User: The target is a thioredoxin domain-containing protein from Hydrogenophaga.

Target sequence: MHPVPNTPLADRRQWLTLALITAITPLKAFAAGTDSPTTVAPTPALEGTNFSGQRIQLADHRNRVVLVLYWSTGCAVCRDKMRELRANLMGWHSQAFTLIGVNMDPRRQDWIDHERLVAQTVPVVQRFPSVWAGDADFRDTMGRPEQLPGARLIDKTGKLVETYRGRIPAEAWDRIAELL

Starting minibinder: SEEEEEKLRQAALKTFEEKKKEFYGFPNVTKGERKDFKKLVKLFNKVFEKNPSPALLEFLLDQMEELIEEVEKQQ

The predicted pose of the binder on its target:
């Protein structure tokens, strides 16, 4: 049974009219108890510097579907899934899709050493930009995921439309195709 | 801990030796595949000498296994 691709749970569409009188309690909203029904969620931002010193910014990827992958070199589930991710990058290289990696290793050197091996062993079409979350210039308004791997799916307008916890499901690729 | 990491590095070395035996036991290996595997062997040895994070060794073992799986399909 193939699940329907995840659509973000209903956001604020039915609450746009309420802003006037008091700044008191937000009227309740919804799937999450403190969900904010009345305003546009802030546009996600993700910024960092890759292994080669190039600046990586989510805002530079409008008109592309972006999957942000949170991972570490010591995460066995992350490593297991990486083969599939790299194969899909190869098959989708001509599509308006970008994978950005956020490395969560505690030690920067572990990330650097990994990136050096990728550069020596992984074909270019299977590579993706990666940043280290511990860098001083790293900024991520979407927040650290609860567990690794984690992923966030951003549509062509820069809106966060899906969050994946743990092993990224096969259905994520169907969702990405829908957003293209 | 460093003691746990050393155990993991030694386990990775054992797996590395097993993967070498497996690969070199295949009768039908192309020149290119043999060259690629030899490169991975050299990289593993080079990295291992530097007392690496075990995760780097696991990455190389994964690359070796991918190539073994591809060659195995050709048999």
């Amino acid at each position: 049974m193939h699940p329907v691709p995840n659509t973000p749970l209903a956001d604020r569409r039915q609450w746009l009219t309420l802003a006037l009188i008091t700044a008191i309690t937000p009227l309740k909203a919804f799937a999450a108890g403190t969900d904010s029904p009345t305003t546009v969620a802030p546009t996600p931002a993700l910024e960092g510097t890759n292994f080669s010193g190039q600046r990586i910014q989510l805002a530079d990827h409008r008109n592309r579907v972006v999957l942000v992958l949170y991972w570490s070199t010591g995460c066995a589930v992350c490593r297991d899934k990486m083969r599939e991710l790299r194969a899909n990058l190869m098959g989708w290289h001509s599509q308006a899709f970008t994978l950005i990696g956020v490395n969560m290793d505690p030690r920067r050197q572990d990330w650097i050493d990994h990136e050096r091996l990728v550069a020596q062993t992984v074909p270019v079409v299977q590579r993706f930009p990666s940043v280290w979350a511990g860098d001083a210039d790293f900024r991520d308004t979407m927040g650290r995921p609860e567990q690794l791997p984690g992923a966030r799916l951003i549509d062509k307008t820069g809106k966060l439309v899906e969050t994946y916890r743990g092993r990224i499901p096969a259905e994520a690729w169907d969702r990405i195709a829908e957003l293209l | 801990s460093e003691e746990e990491e050393e155990k993991l590095r030694q386990a990775a070395l054992k797996t590395f030796e097993e993967k070498k035996k497996e690969f070199y036991g295949f009768p039908n290996v192309t020149k290119g595949e043999r060259k690629d595997f030899k490169k991975l062997v050299k990289l593993f040895n080079k990295v291992f000498e530097k007392n690496p994070s075990p995760a780097l060794l696991e990455f190389l073992l994964d690359q070796m296994e991918e190539l073994i799986e591809e060659v195995e399909k050709q048999q």

Advisor: All structures and binding outcomes here are computed rather than measured.

User: Do the binder swaps L56D, E58A, L60F and D62P leave binding unchanged?

Advisor: No, predicted binding falls sharply, and no reliable complex emerges. Binder L56 originally rests against target D113 and L117, so aspartate probably brings repulsion and loses hydrophobic contact. Proline may also disrupt the binder's third helix.

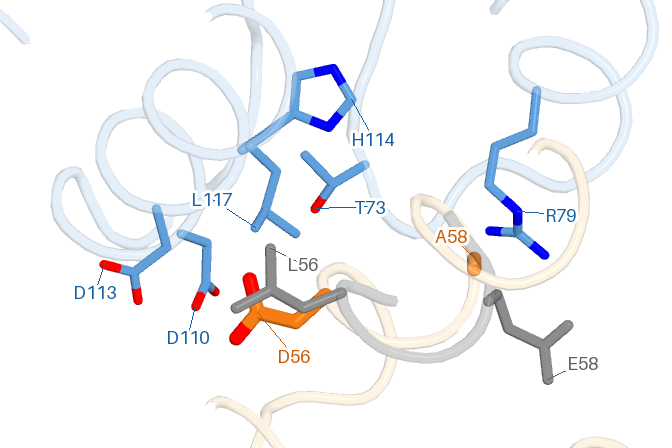
L56D and E58A on the earlier pose near target R79, D113 and L117, with old side chains gray, new ones orange and target residues blue. Only one of the repeated predictions is pictured each time, with dashes for its possible hydrogen bonds; the text counts only contacts that most of the models share.

User: Is the design with E58H, F59Y, D62N and E66A an improvement or a regression over the running best?

Advisor: A large predicted regression. In helix 3, binder Y59 and N62 gain hydrogen bonds to target T121 and R83 respectively, but E66A removes a salt bridge to R83. That loss, or a hydroxyl in a largely hydrophobic patch, may outweigh the gains.

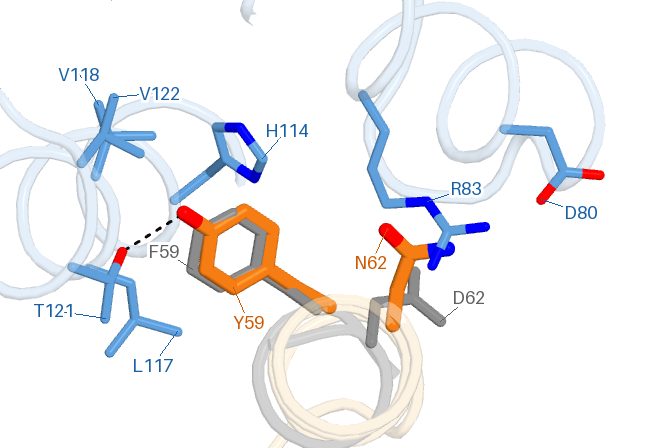
F59Y and D62N with target R83, H114, L117 and T121.

User: Are K39Y, F59R and E66D expected to increase affinity?

Advisor: No; a large decrease is expected, with no dependable placement. Binder F59 normally lies against target H114, L117 and V118, where arginine's charge is probably costly to bury. The other swaps disturb contacts that the start makes with target Q120 and R83.

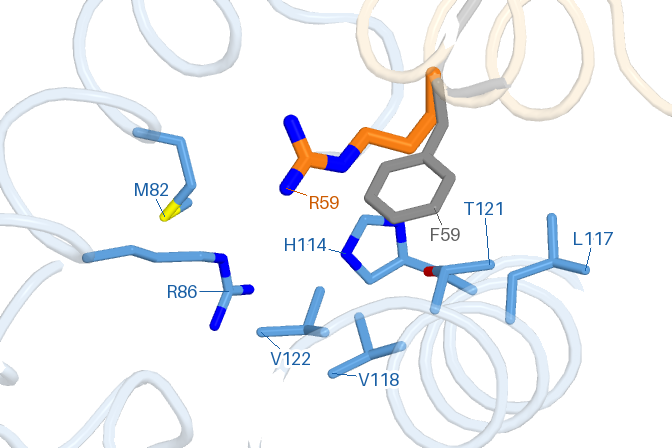
F59R on the earlier pose beside target H114, L117 and V118.

User: What would you expect from A55N, L56N, L60Q and E66Y?

Advisor: Expect much weaker binding. Both binder leucines that meet target L117 turn polar, and Y66 touches target R83 without the salt bridge. The binder shifts, and its F59 leaves target V118. New contacts, including binder N55 with target G74, apparently cannot compensate.

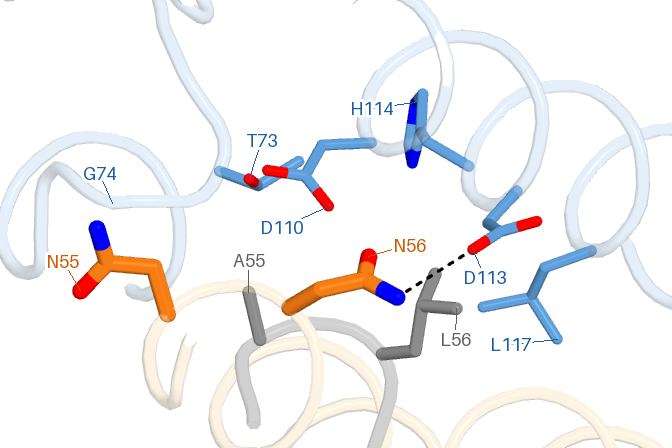
L56N and A55N near target T73, G74, D110 and D113.

User: Are L8Q, K19Y and E65D harmful or helpful to the complex?

Advisor: Helpful, by prediction, making this the running best. None of these positions previously holds a steady contact. Now Y19 in binder helix 1 rests against target R13 and hydrogen-bonds to it, while binder Q8 and D65 graze target L20 and R83 respectively. The pose shifts, and binder E58 and D62 form salt bridges to R13. Engaging that arginine plausibly helps, though no swap is isolated.

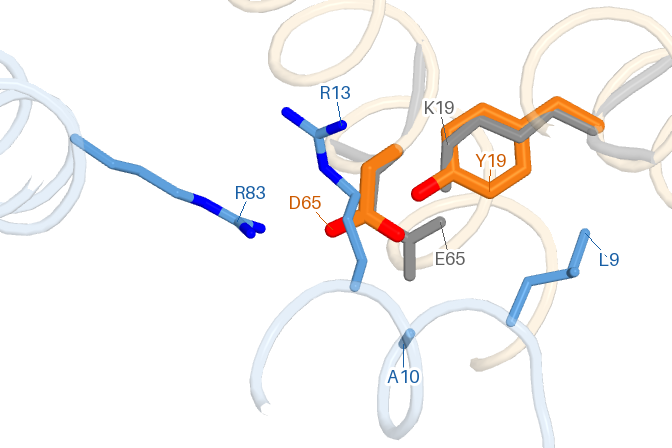
E65D and K19Y near target R13 and R83, with the old binder laid onto the new pose.

User: Does adding E58W, D62W and Q63N to that design leave binding unchanged?

Advisor: No, modelled binding drops steeply, and the pose becomes uncertain. Bulky, neutral tryptophans replace both helix 3 acids that pair with target R13, probably a poor trade on this positive surface.

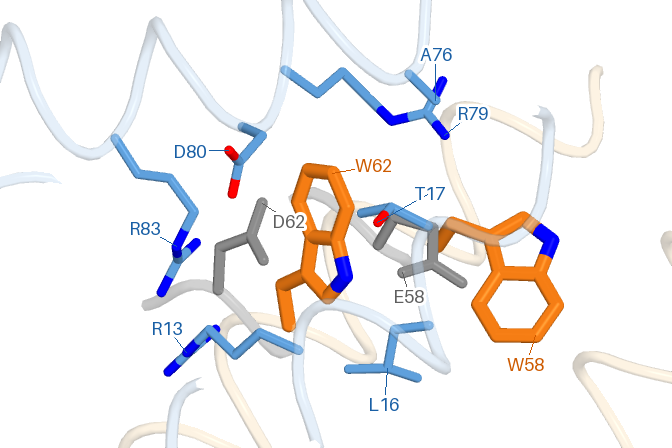
D62W and E58W among target R13, R79 and R83.

User: Do E22N, S53H and D62R make an improvement or a regression?

Advisor: A large regression in predicted binding. Binder R62 pairs with target D80 but sits near the like charge of target R83. Binder Y19, E58 and position 62 all give up interactions with target R13, although E58 finds target R79. The charge reversal is a plausible cause.

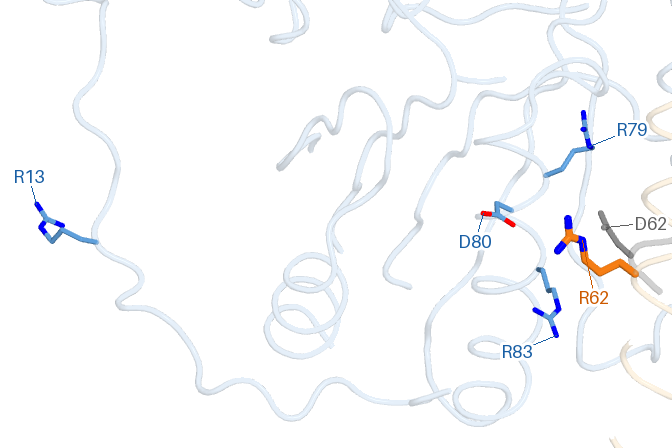
D62R with target R13, R79, D80 and R83.

User: Should E22S, F59Y and L61R increase affinity?

Advisor: No; a large decrease is expected. Binder L61 lies against target R13, whereas its replacement approaches target R79, probably repelling it. Binder E58 loses its bridge to R13, and binder Y59 hydrogen-bonds to target T121 while binder L40 loses contact there.

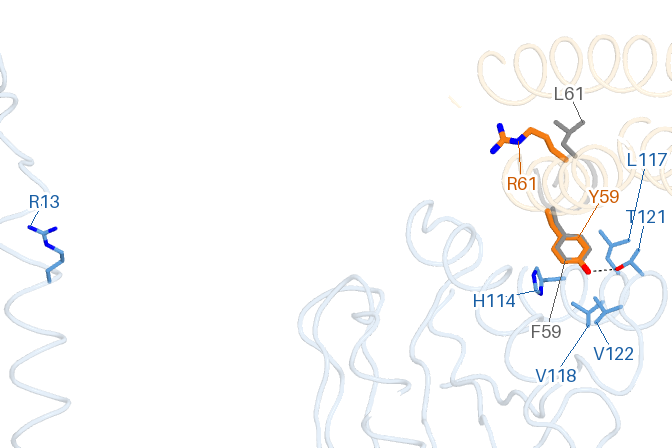
F59Y and L61R with target R13, H114, L117 and T121.

User: What would you expect from F16K, S53K, A55P and E58L?

Advisor: Expect stronger binding, probably. In the binder's loop, S53 only brushes target D110, whereas K53 bridges both D110 and D113, and neighboring binder N51 gains a hydrogen bond to D113. Binder P55 keeps the contact with target T73 and may suit the start of helix 3. Binder L58 stays against target R79 but gives up the bridge to target R13, while binder D62 switches from R13 to R79. Binder K16 makes no steady contact.

Matching the target's acidic patch is a likely benefit, but the swaps cannot be separated. All four join the running best.

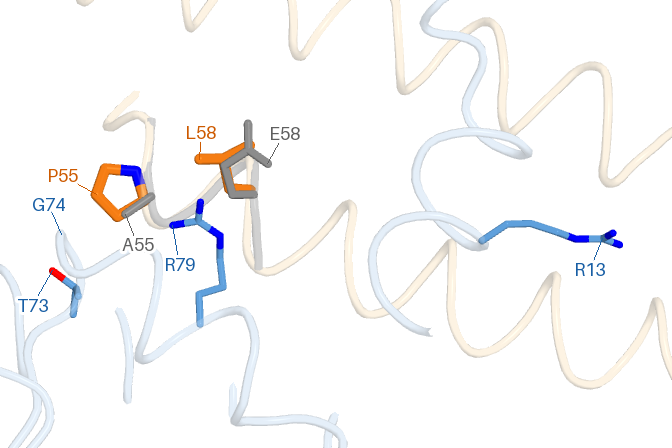
E58L and A55P near target R13, T73 and R79.

User: Are K39R, D62S, D65R and E69K harmful or helpful?

Advisor: Very harmful, the predictions suggest. The three helix 3 acids had supplied salt bridges to target R12, R79 and R83, which neutral or positive replacements cannot. Binder R39 drops the hydrogen bond to target Q120's backbone, and the shifted binder's loop loses its bonds to target D110 and D113.

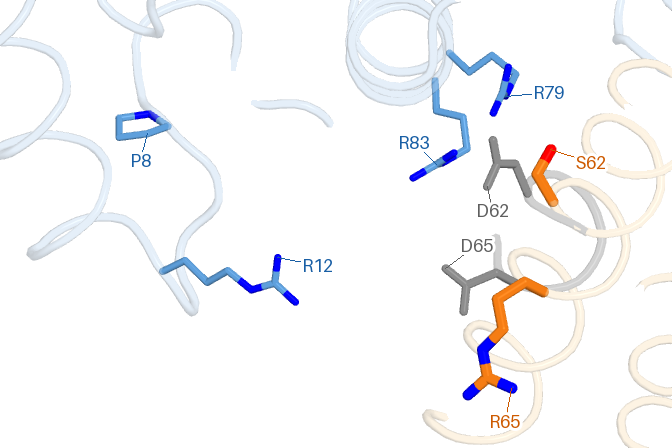
D62S and D65R facing target R12, R79 and R83.

User: Do L40D, F59Y and D62G leave binding unchanged?

Advisor: No, computed binding is far weaker, without a trustworthy pose. L40D puts charge where binder helix 2 rests on target T121, and F59Y adds polarity nearby. D62G removes the acid paired with target R79 and may loosen helix 3.

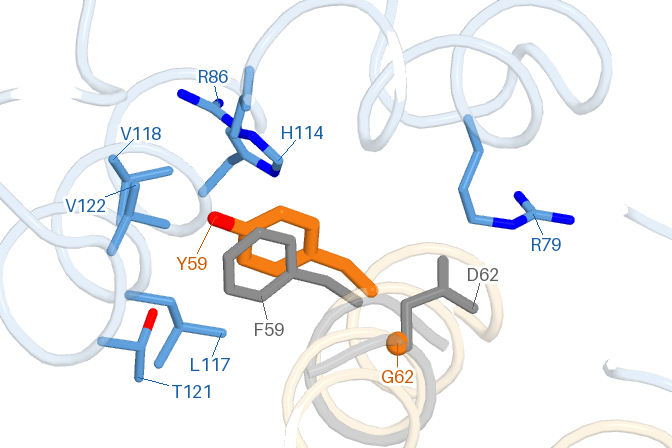
F59Y and D62G on the earlier pose near target R79, H114 and V118.

User: Is the design with Y19F, E33Q, K42E and D65E an improvement or a regression?

Advisor: Neither; it is predicted to perform on par, so the running best stays. Binder positions 19, 33 and 42 have no steady contact before or after, since Y19 has by now left target R13. Binder E65 keeps the bridge to target R83 but not R12, suggesting that this link to R12 is dispensable.

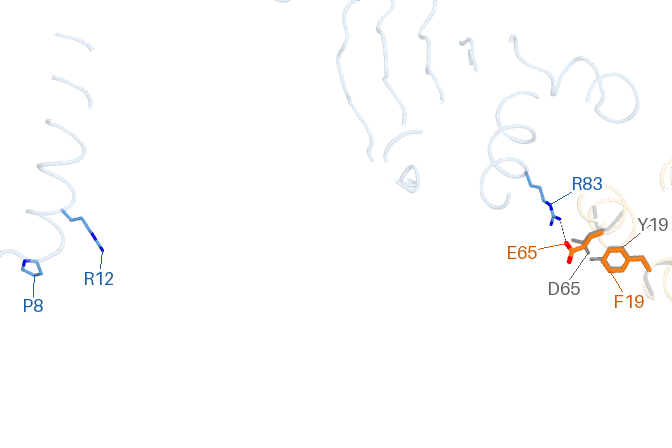
D65E and Y19F with target P8, R12 and R83.

User: Are L43A, N51S, P55F and L58R expected to raise affinity?

Advisor: No; a steep decrease is expected. Binder R58 brings like charge beside target R79, and binder S51 loses the hydrogen bond to target D113. L43A removes packing against target Q120. Binder F55 touches more of the target in the shifted pose, apparently without offsetting these costs.

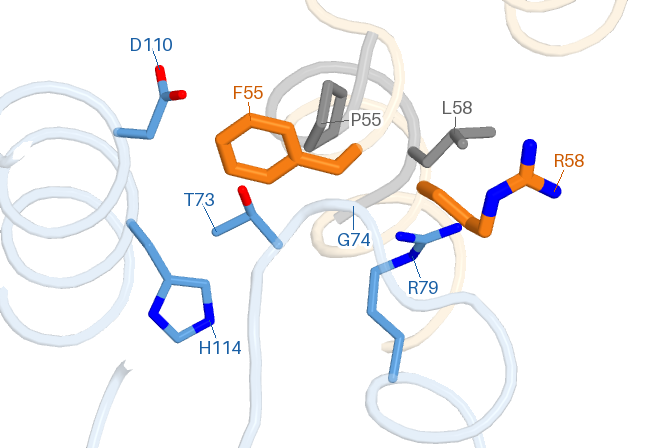
P55F and L58R near target T73, R79 and D110.

User: What would you expect from L40F, L56E, Q63K and I68R?

Advisor: Expect weaker binding, likely. Binder E56 retains contact with target L117 but places an acid beside target D113. Repulsion may explain why binder N51 and K53 lose their bonds to that acidic patch, even as binder F40 and K63 rest against target T121.

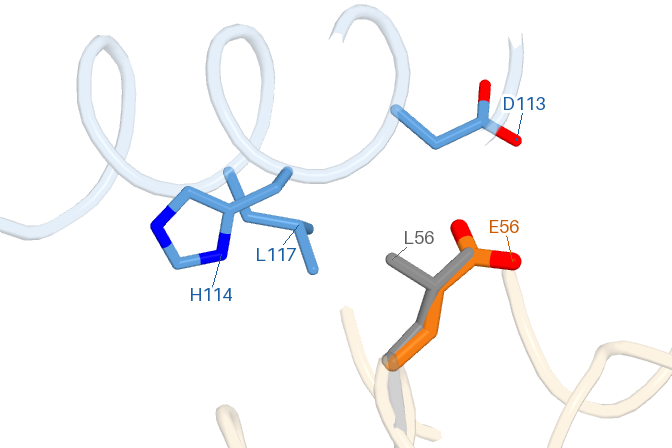
L56E beside target D113, H114 and L117.

User: Are E22L, N51D, L60F and E66Y harmful or helpful?

Advisor: Predicted to be very harmful, with no settled binding position. The binder gives up the acids E22 and E66, which pair with target R12 and R83 respectively. Its D51 may repel target D113, and its F60 may be too bulky against target L117.

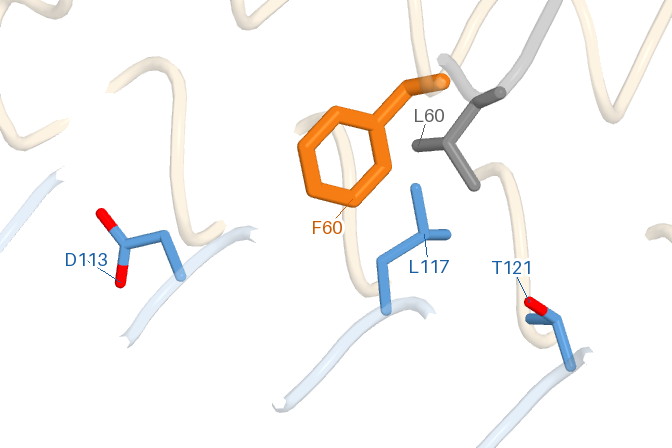
L60F with target D113, L117 and T121.

User: Do K39F, L56Q, I68L and E69P leave binding unchanged?

Advisor: No, predicted binding falls a long way, and the new contacts are uncertain. Binder F39 cannot make lysine's hydrogen bond to target Q120, and binder Q56 is more polar than the leucine against target L117. E69P removes a partner for target R83 and may distort helix 3.

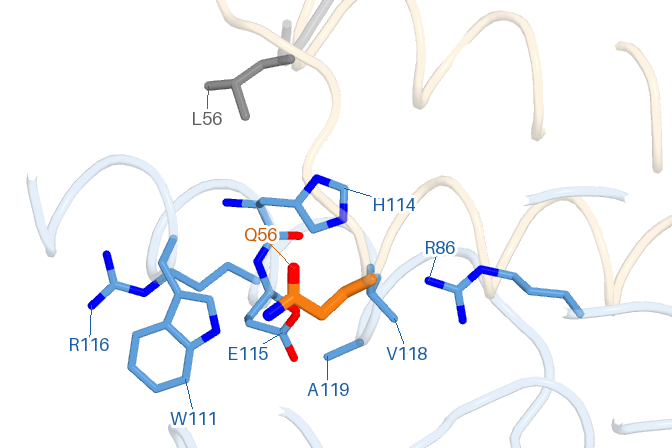
L56Q on the earlier pose with target W111, H114 and V118.

User: Do E18H, V47T and L60G make an improvement or a regression?

Advisor: A large computed regression, with no convincing complex. Binder E18 has no steady contact and V47 only skims target L117, so suspicion falls on L60G. It removes a side chain that rests on L117, and glycine tends to destabilize helices.

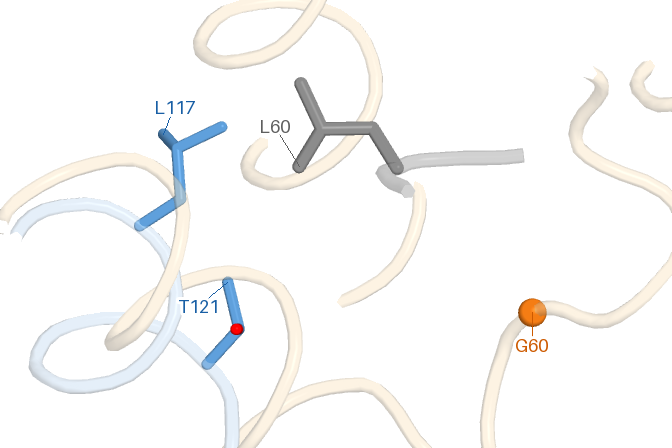
L60G on the earlier pose near target L117 and T121.

User: Are K53W, P55E, L56S and F59Y expected to increase affinity?

Advisor: No; a large decrease is expected. The binder sits differently, its E55 pairing with target R86 and its Y59 hydrogen-bonding to target Q126. These seem poor substitutes for binder K53's salt bridges and L56's packing around target D113 and L117.

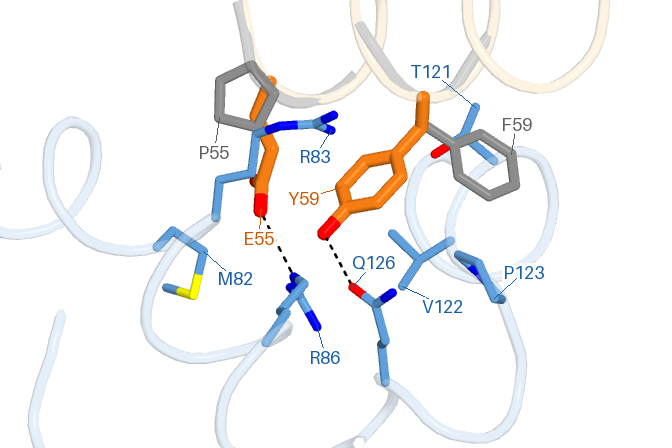
F59Y and P55E near target M82, R86 and Q126, with the old binder laid onto the new pose.

User: Which design is best overall?

Advisor: The predictions favor the one carrying L8Q, K19Y and E65D together with F16K, S53K, A55P and E58L.

Its sequence: SEEEEEKQRQAALKTKEEYKKEFYGFPNVTKGERKDFKKLVKLFNKVFEKNPKPPLLLFLLDQMDELIEEVEKQQ

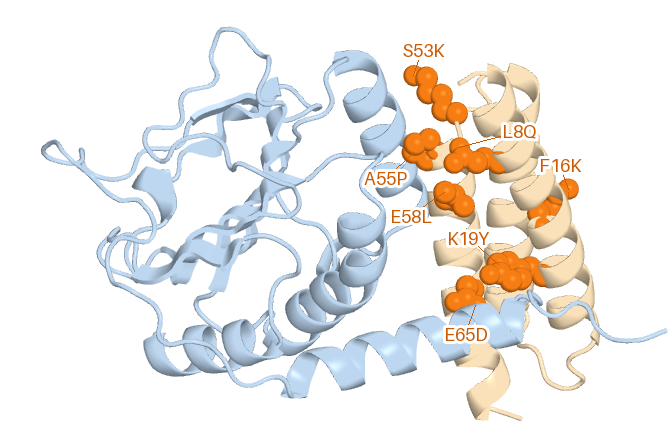
The whole final complex, target pale blue and binder pale orange, with side chains that differ from the start as orange spheres.

User: What does this target want from a binder?

Advisor: The predictions favor a hydrophobic center flanked by matching charges, though grouped swaps leave each residue's role an inference. Binder L56, F59 and L60 cover the patch around target H114, L117 and V118. Binder K39, L40 and L43 hold target Q120 and T121, while binder P55 and L58 rest on target T73 and R79.

On one flank, binder acids at 62, 65, 66 and 69 meet target R79 and R83, and binder E22 reaches target R12. Either aspartate or glutamate seems acceptable at 65. On the other, binder K53 and N51 offer positive charge and a hydrogen bond to the target's D110 and D113 patch.

The predictions disfavor polar swaps in the hydrophobic center, including F59Y, and phenylalanine or glycine at 60. They also argue against losing those helix 3 acids, adding positive charge near the target's arginines or negative charge near its D113, and placing proline deep within helix 3.